The target is a GRAM domain-containing protein from Vagococcus silagei.

Target sequence: MNTYFTLNTLNSSQTSFALLSIDDSYLILKITTGRLKKEKKIISLKDAQHIGMDSYHTSKRLFIVIGNETYFFYENGAGVIHYLYKHLSQITEVKKYA

Starting nanobody, numbered sequentially along the chain: QVQLQESGGGLVQAGGSLRLSCAVSGSTFSNLHFGWYRQAPGKQREFVASINSDGSTNYRDSVKGRFTISRDNAKNTVYLQMNSLKPEDTAVYYCNALNSARIRSGGGPMYWGQGTQVTVSS

Co-folded model of the target and the binder:
Amino acid sequence: MNTYFTLNTLNSSQTSFALLSIDDSYLILKITTGRLKKEKKIISLKDAQHIGMDSYHTSKRLFIVIGNETYFFYENGAGVIHYLYKHLSQITEVKKYA
Amino acid sequence: QVQLQESGGGLVQAGGSLRLSCAVSGSTFSNLHFGWYRQAPGKQREFVASINSDGSTNYRDSVKGRFTISRDNAKNTVYLQMNSLKPEDTAVYYCNALNSARIRSGGGPMYWGQGTQVTVSS
Repeated sequence: MNTYFTLNTLNSSQTSFALLSIDDSYLILKITTGRLKKEKKIISLKDAQHIGMDSYHTSKRLFIVIGNETYFFYENGAGVIHYLYKHLSQITEVKKYA
Repeated sequence: QVQLQESGGGLVQAGGSLRLSCAVSGSTFSNLHFGWYRQAPGKQREFVASINSDGSTNYRDSVKGRFTISRDNAKNTVYLQMNSLKPEDTAVYYCNALNSARIRSGGGPMYWGQGTQVTVSS
């Protein structure tokens, strides 16, 4: 599923386009554009410290905190946030924010 | 600024227990989410346990049933009770804190302690 995500670290913020897939408890992001093309991010969902869902610019957003990293995902009209919520809530709590 | 200070690490025999503490200062404790991470030599830092501001918890599968995270709002302290310790639990243990409002607004780093060493001998 095509998506874009923003990765925030202590000192940087990077937005990338990726093919998103879930394999068991792993969220896999294969970066499809830019200088990071062909790089792969693998997120162990069982190792996520906090997962939240809120509204961002009138659209749904989901974020995952793990270690020093925060991943932000945005609704793109294809139901990415519902897809993520369905899978992630079966593994750990997803806190809904107003 | 939030400051975190871990304590309670040490050397223990396999099968033994330790309780780690994380003293928190510099912000409203009740609004923060907390976690414990660990890092063994030559490995990446890995998640161990978390406790949200509402008290809900999550655990890495390999520690579930052996470790318990808790928080004491009166003492501004987070705890990790570690039972049935194994040599593979040997690591530096780090406490961290999150402010979700700052993360949601795109600002503010996570806060980390300095770590406390846990060594489990066979």

Every structure and every effect on binding described here comes from computation, with no experiment behind it.

## Step 1: S100L and S105A

Two serines in the binder's CDR3 loop change together, S100L and S105A, and the result is predicted to bind better. S100 lies against target Y97, whereas the leucine rests on target H50, whose ring offers a flat surface for a nonpolar side chain. Position 105 makes no lasting contact as either residue. Elsewhere, binder H33 and N52 let go of target H50, and binder S56 loses its hydrogen bond to target E93.

The leucine is the more obvious source of the gain, but the swaps are not tested separately. Both enter the working design.

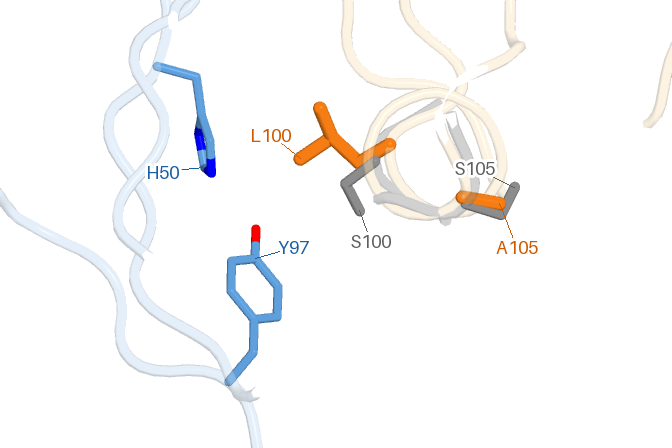
S100L and S105A with target H50 and Y97, showing old side chains in gray, new ones in orange and target residues in blue. Only one of the repeated predictions is pictured each time, with dashes for its possible hydrogen bonds; the description keeps to bonds found in a majority of the models.

## Step 2: L100W

Enlarging the same CDR3 residue with L100W is predicted to impair binding. The tryptophan leaves target H50 and lies against target F63 and Y97 instead. Binder S50 picks up target Q49, but binder L98 loses Q49 and binder M110 loses target E69.

Aromatic neighbors often suit tryptophan, yet here its large, rigid ring may displace nearby parts of the loop and give up a useful contact with H50. The working design keeps L100.

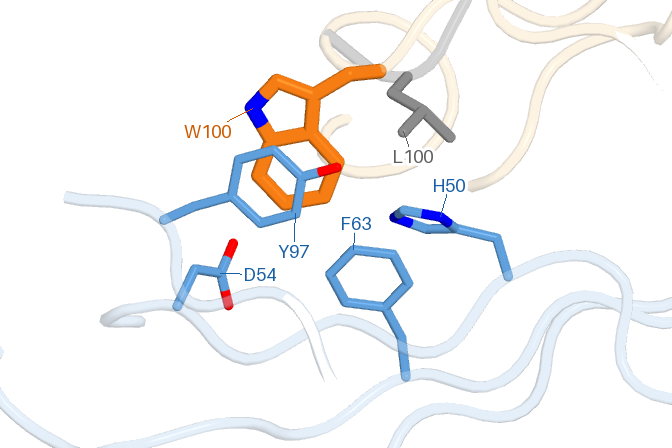
L100W with target H50, D54, F63 and Y97.

## Step 3: R104S

With R104S, further along CDR3, predicted affinity falls sharply. The arginine forms a salt bridge with target D54, lies against target F63 and Y97, and hydrogen-bonds through its backbone to target R61. It does all this despite the nearby positive charge of R61.

Serine has neither the charge for D54 nor the length to cover the aromatic rings, which probably explains the loss. The variant cannot be placed reliably on the target, so its own contacts are unknown. R104 stays.

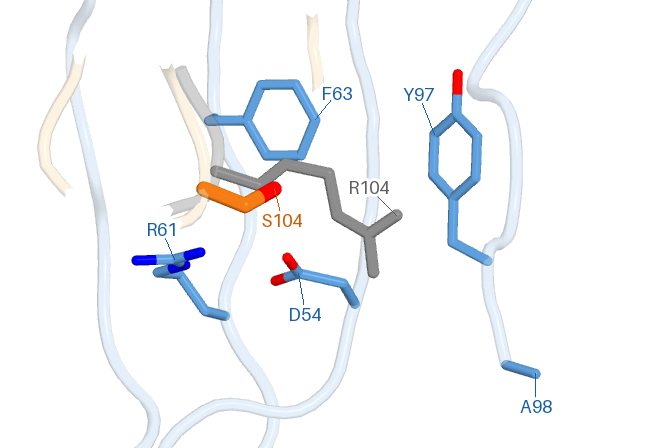
R104S with target D54, R61, F63, Y97 and A98.

## Step 4: D54G and R104K

The binder's own D54, in CDR2, becomes glycine while R104 becomes lysine. This pair, D54G and R104K, is predicted to bind far worse, and the modelled complex is too uncertain to read.

D54G removes a salt bridge to target K95. R104K keeps the positive charge facing target D54, but trades arginine's flat guanidinium group, which suits both carboxylates and aromatic rings, for a compact amine. Either change could be responsible, so this step does not show that lysine alone would fail. Neither is kept.

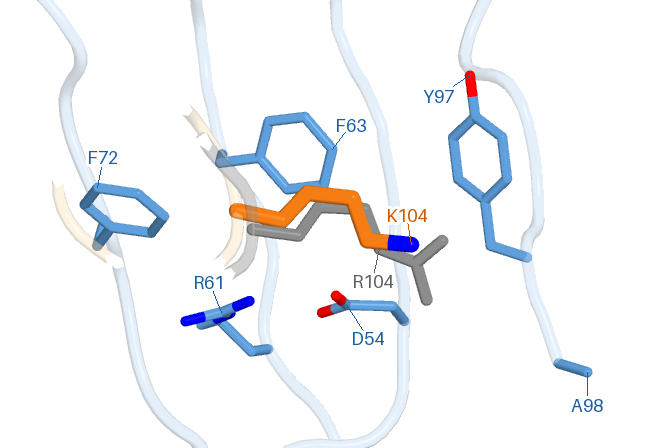
R104K with target D54, R61, F63, F72, Y97 and A98.

## Step 5: I103D

Placing an acid in CDR3 with I103D is predicted to impair binding severely. In the working design, I103 rests against target T70, and in the starting design it touches target F63 and F72, so its surroundings are largely nonpolar.

No dependable binding geometry emerges for the variant. A likely reason is that aspartate offers less nonpolar surface and would have to shed water without a positive partner to compensate. Isoleucine is retained.

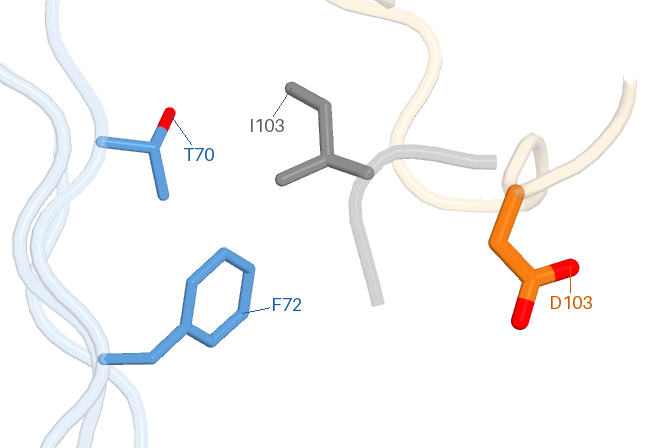
I103D, with the variant laid onto the earlier design's pose, beside target T70 and F72.

## Step 6: R104Y

The swap R104Y puts an aromatic ring at this CDR3 position, and predicted affinity drops steeply. Tyrosine could in principle lie against target F63 and Y97 as the arginine does, but it cannot form the salt bridge with target D54.

The variant's position on the target is unresolved. Together with the serine result, this suggests that bulk alone cannot replace arginine's combination of reach and charge. The working design is unchanged.

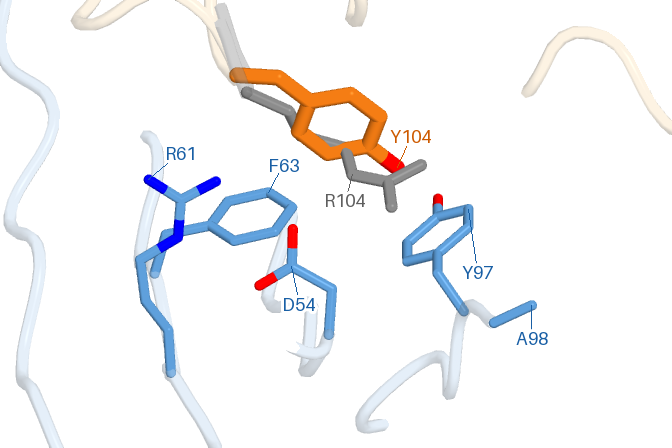
R104Y with target D54, R61, F63, Y97 and A98.

## Step 7: L98I

Exchanging one CDR3 side chain for its isomer, L98I, leaves predicted affinity about the same. Leucine touches target Q49 and V65, while isoleucine keeps only V65. Binder Y37 also loses a hydrogen bond to Q49, but binder I103 gains contact with V65 and the backbone of binder F47 gains a hydrogen bond to target D47.

These small shifts appear to cancel, and either branched side chain seems to suit the nonpolar V65. With nothing gained, L98 remains.

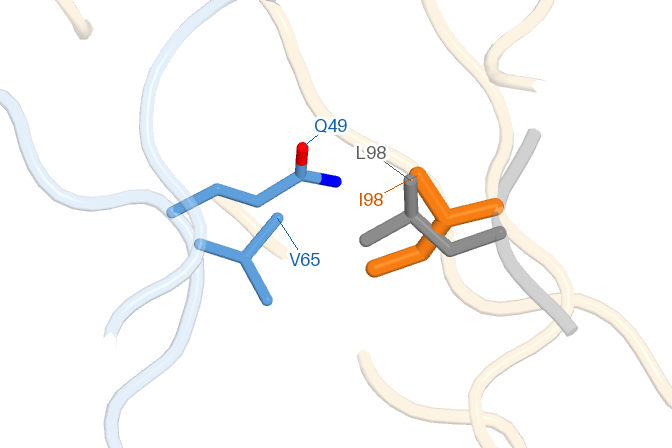
L98I with target Q49 and V65.

## Step 8: N58F and R104I

N58F in CDR2 and R104I in CDR3 replace two polar side chains with hydrophobic ones. The design is predicted to bind much worse, with no trustworthy arrangement of the complex.

N58 only grazes target T92 in the working design, whereas R104 holds target D54, F63 and Y97. Isoleucine is short and uncharged, so the loss fits the other swaps at 104, although the phenylalanine may also contribute. Both swaps are dropped.

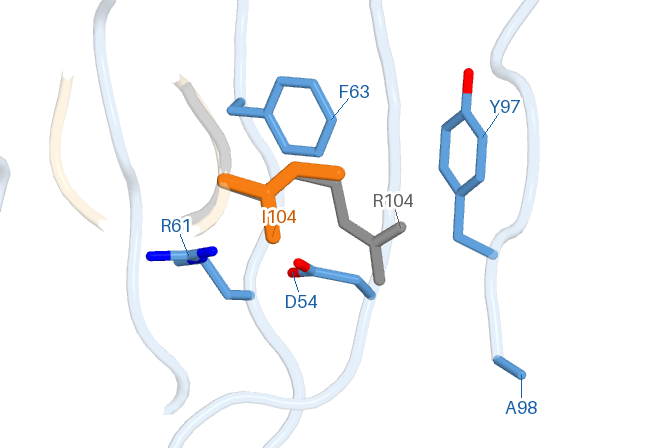
R104I with target D54, R61, F63, Y97 and A98.

## Step 9: L98P

Introducing proline into CDR3 through L98P is predicted to impair binding greatly. The leucine it replaces lies against target Q49 and V65, and the new design finds no convincing way to sit on the target.

Since isoleucine is tolerated here, the exact shape of leucine is unlikely to be the issue. Proline reaches less far, restricts the backbone and removes an amide hydrogen, so it may distort the loop. The working design retains L98.

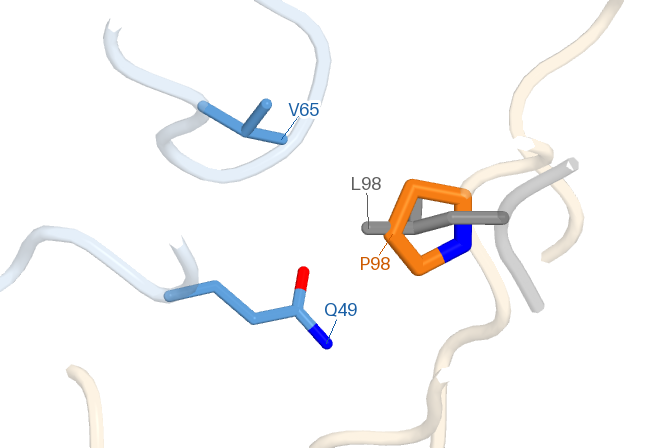
L98P with target Q49 and V65.

## Step 10: F34T

In CDR1, F34T replaces a large ring with a small polar side chain, and predicted affinity rises. Both residues only brush target Q49, so the visible changes lie elsewhere. The backbone of binder F47 gains a hydrogen bond to target D47, binder S50 meets Q49, and binder L100 reaches target F63. Binder L98 loses its contacts with Q49 and target V65.

This mixed exchange does not clearly explain the gain. The smaller residue may let the neighboring loops settle differently. T34 joins the working design.

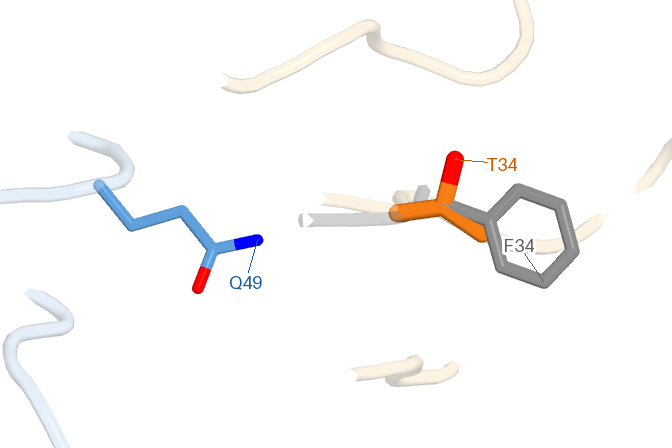
F34T with target Q49.

## Step 11: G35R

The next CDR1 residue changes with G35R, and the variant is predicted to bind far worse. Glycine has only marginal contact with target Q49, but binder Y37, F47 and N96 all gather around that same glutamine.

The variant has no reliable placement to inspect. Plausibly, a long, charged side chain crowds a spot that glycine leaves open, so a residue that makes little contact may still matter for its small size. G35 is kept.

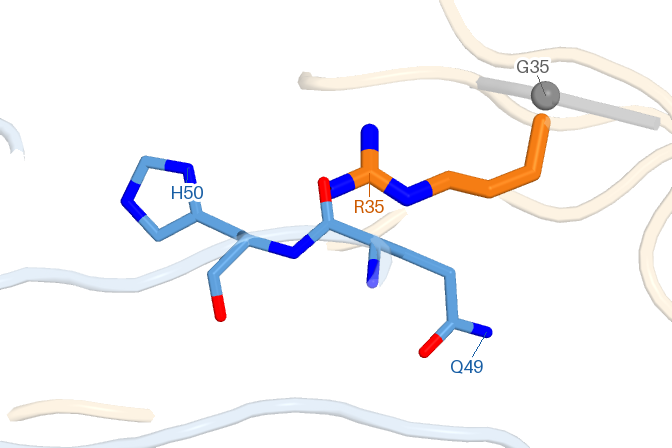
G35R with target Q49 and H50.

## Step 12: P109G

Late in CDR3, P109G is predicted to improve binding by a large margin. Neither the proline in the working design nor the new glycine holds a steady contact with the target. Binder L98 regains target Q49 and V65, and binder D61 recovers the salt bridge with target K46 seen in the starting design. In exchange, binder F47 loses its backbone hydrogen bond to target D47, binder D54 parts from target K95, and binder L100 leaves target F63.

The effect is probably indirect. Glycine allows backbone angles that proline forbids, which may help CDR3 fit the target. G109 is carried forward.

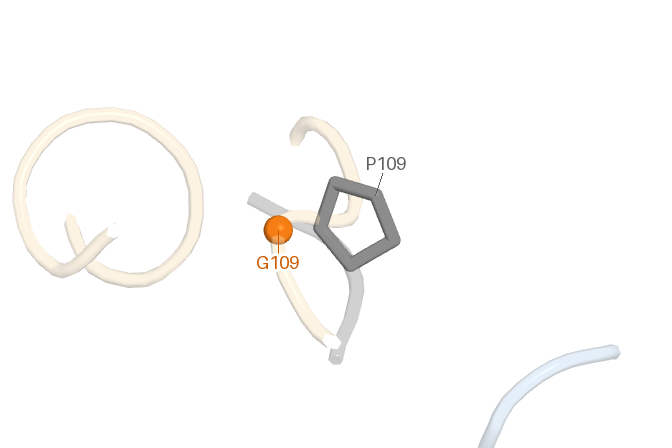
P109G, with the old binder laid onto the new pose and no target residue close enough to be drawn.

## Step 13: I103V

Trimming one carbon from CDR3 with I103V is predicted to weaken binding. Valine still touches target T70, as isoleucine does. Binder Y37 and F47 gain hydrogen bonds with target D47, while the salt bridge between binder D61 and target K46 disappears.

The contacts at 103 do not explain the loss by themselves. Read alongside the aspartate result, it suggests that this site benefits from isoleucine's full nonpolar volume. I103 stays in place.

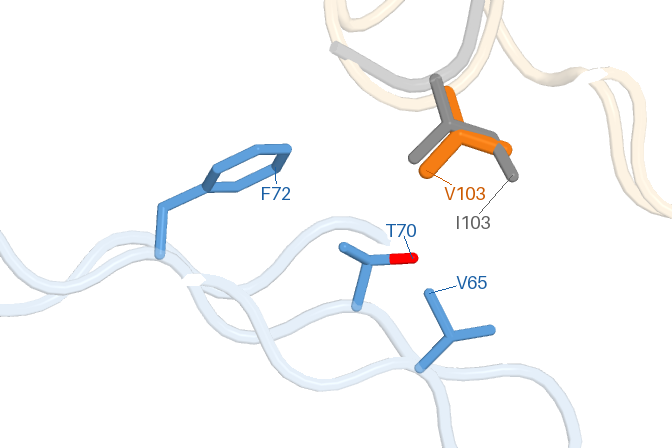
I103V with target V65, T70 and F72.

## Step 14: L100M

The CDR3 swap L100M makes no appreciable difference to predicted affinity. Methionine preserves the leucine's contact with target H50 and extends to target F63 and Y97 as well.

Touching more residues therefore need not help. Leucine and methionine both reach H50, while serine and tryptophan do not, which suggests that a medium-sized nonpolar side chain against that ring matters more than contact with F63 or Y97. The working design continues with L100.

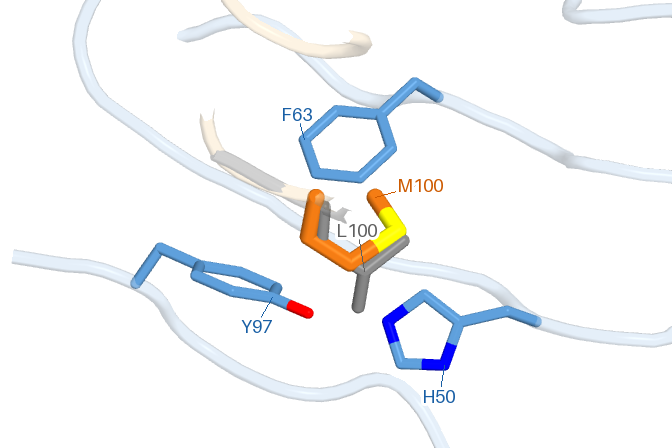
L100M with target H50, F63 and Y97.

## Step 15: N96L

At the base of CDR3, N96L replaces an amide with a hydrocarbon of similar size, and predicted affinity falls a long way. Asparagine hydrogen-bonds to target Q49, whereas leucine can only lean against it. Binder Y37 abandons target G67 and bonds to the backbone of target D47 and Q49 instead. Binder F47 loses Q49 and gains a backbone hydrogen bond to D47.

The likely lesson is that the amide of Q49 needs a polar partner here, and that the rearranged framework contacts are poor compensation. N96 is retained.

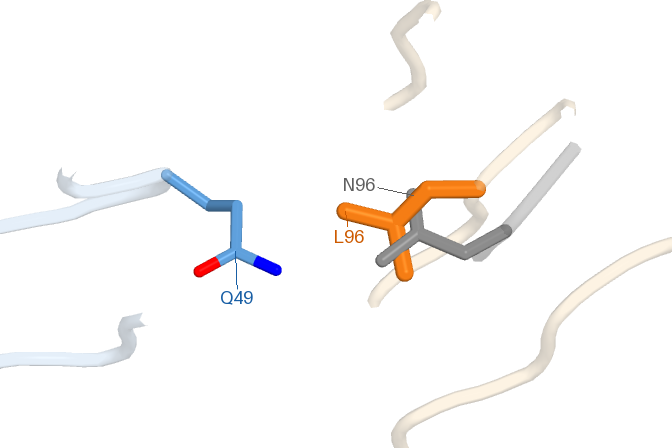
N96L with target Q49.

## Step 16: N96Q and M110T

Swaps at both ends of CDR3, N96Q and M110T, give a design that is predicted to bind worse. Glutamine keeps the hydrogen bond to target Q49 and also presses against it. M110 lies on target N68, but the shorter threonine only skims target V65 and G67. Binder Y37 gains a hydrogen bond to the backbone of target D47, and binder I103 gains contact with V65.

The loss could reflect methionine's missing reach, crowding from the longer amide, or both. Neither swap is adopted.

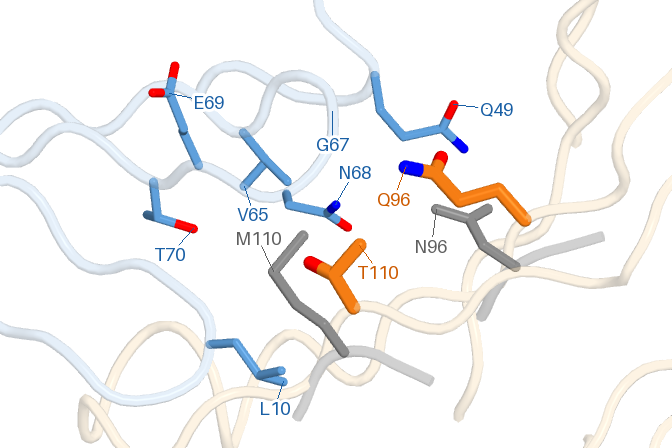
M110T and N96Q with target L10, Q49, V65, G67, N68, E69 and T70.

## The final design

The best design overall is the one from step 12, carrying F34T, S100L, S105A and P109G. It is predicted to bind far better than the starting nanobody, and its interface is modelled with confidence.

Final sequence: QVQLQESGGGLVQAGGSLRLSCAVSGSTFSNLHTGWYRQAPGKQREFVASINSDGSTNYRDSVKGRFTISRDNAKNTVYLQMNSLKPEDTAVYYCNALNLARIRAGGGGMYWGQGTQVTVSS

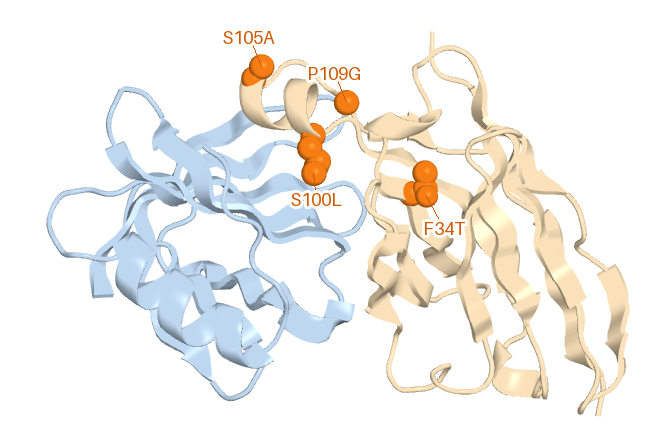
The whole final complex, with the target in pale blue, the binder in pale orange and the side chains that differ from the start as orange spheres.

## What this target wants from a binder

The predictions favor two polar anchors on the binder. One is arginine at 104, which pairs with target D54 while lying against target F63 and Y97. Every design lacking it is predicted to bind far worse, although lysine and isoleucine appear only alongside other swaps. The other is asparagine at 96, hydrogen-bonded to target Q49.

Around these anchors, the predictions favor medium-sized nonpolar side chains: leucine or isoleucine at 98 against target V65, leucine or methionine at 100 against target H50, and isoleucine at 103 against target T70. Methionine at 110, on target N68, is worth keeping on weaker evidence. Small residues are favored at the margins, with threonine at 34 and glycine at 35 and 109.

The framework completes the modelled interface, though no step varies it. Binder Y37, F47 and W112 cover target D47, Q49, G67 and N68, while binder R60 and D61 form salt bridges with target D47 and K46, respectively.

The predictions argue against proline at 98 or 109, arginine at 35, tryptophan at 100, an acid or a smaller side chain at 103, and any swap that removes the hydrogen bond at 96 or the salt bridge at 104.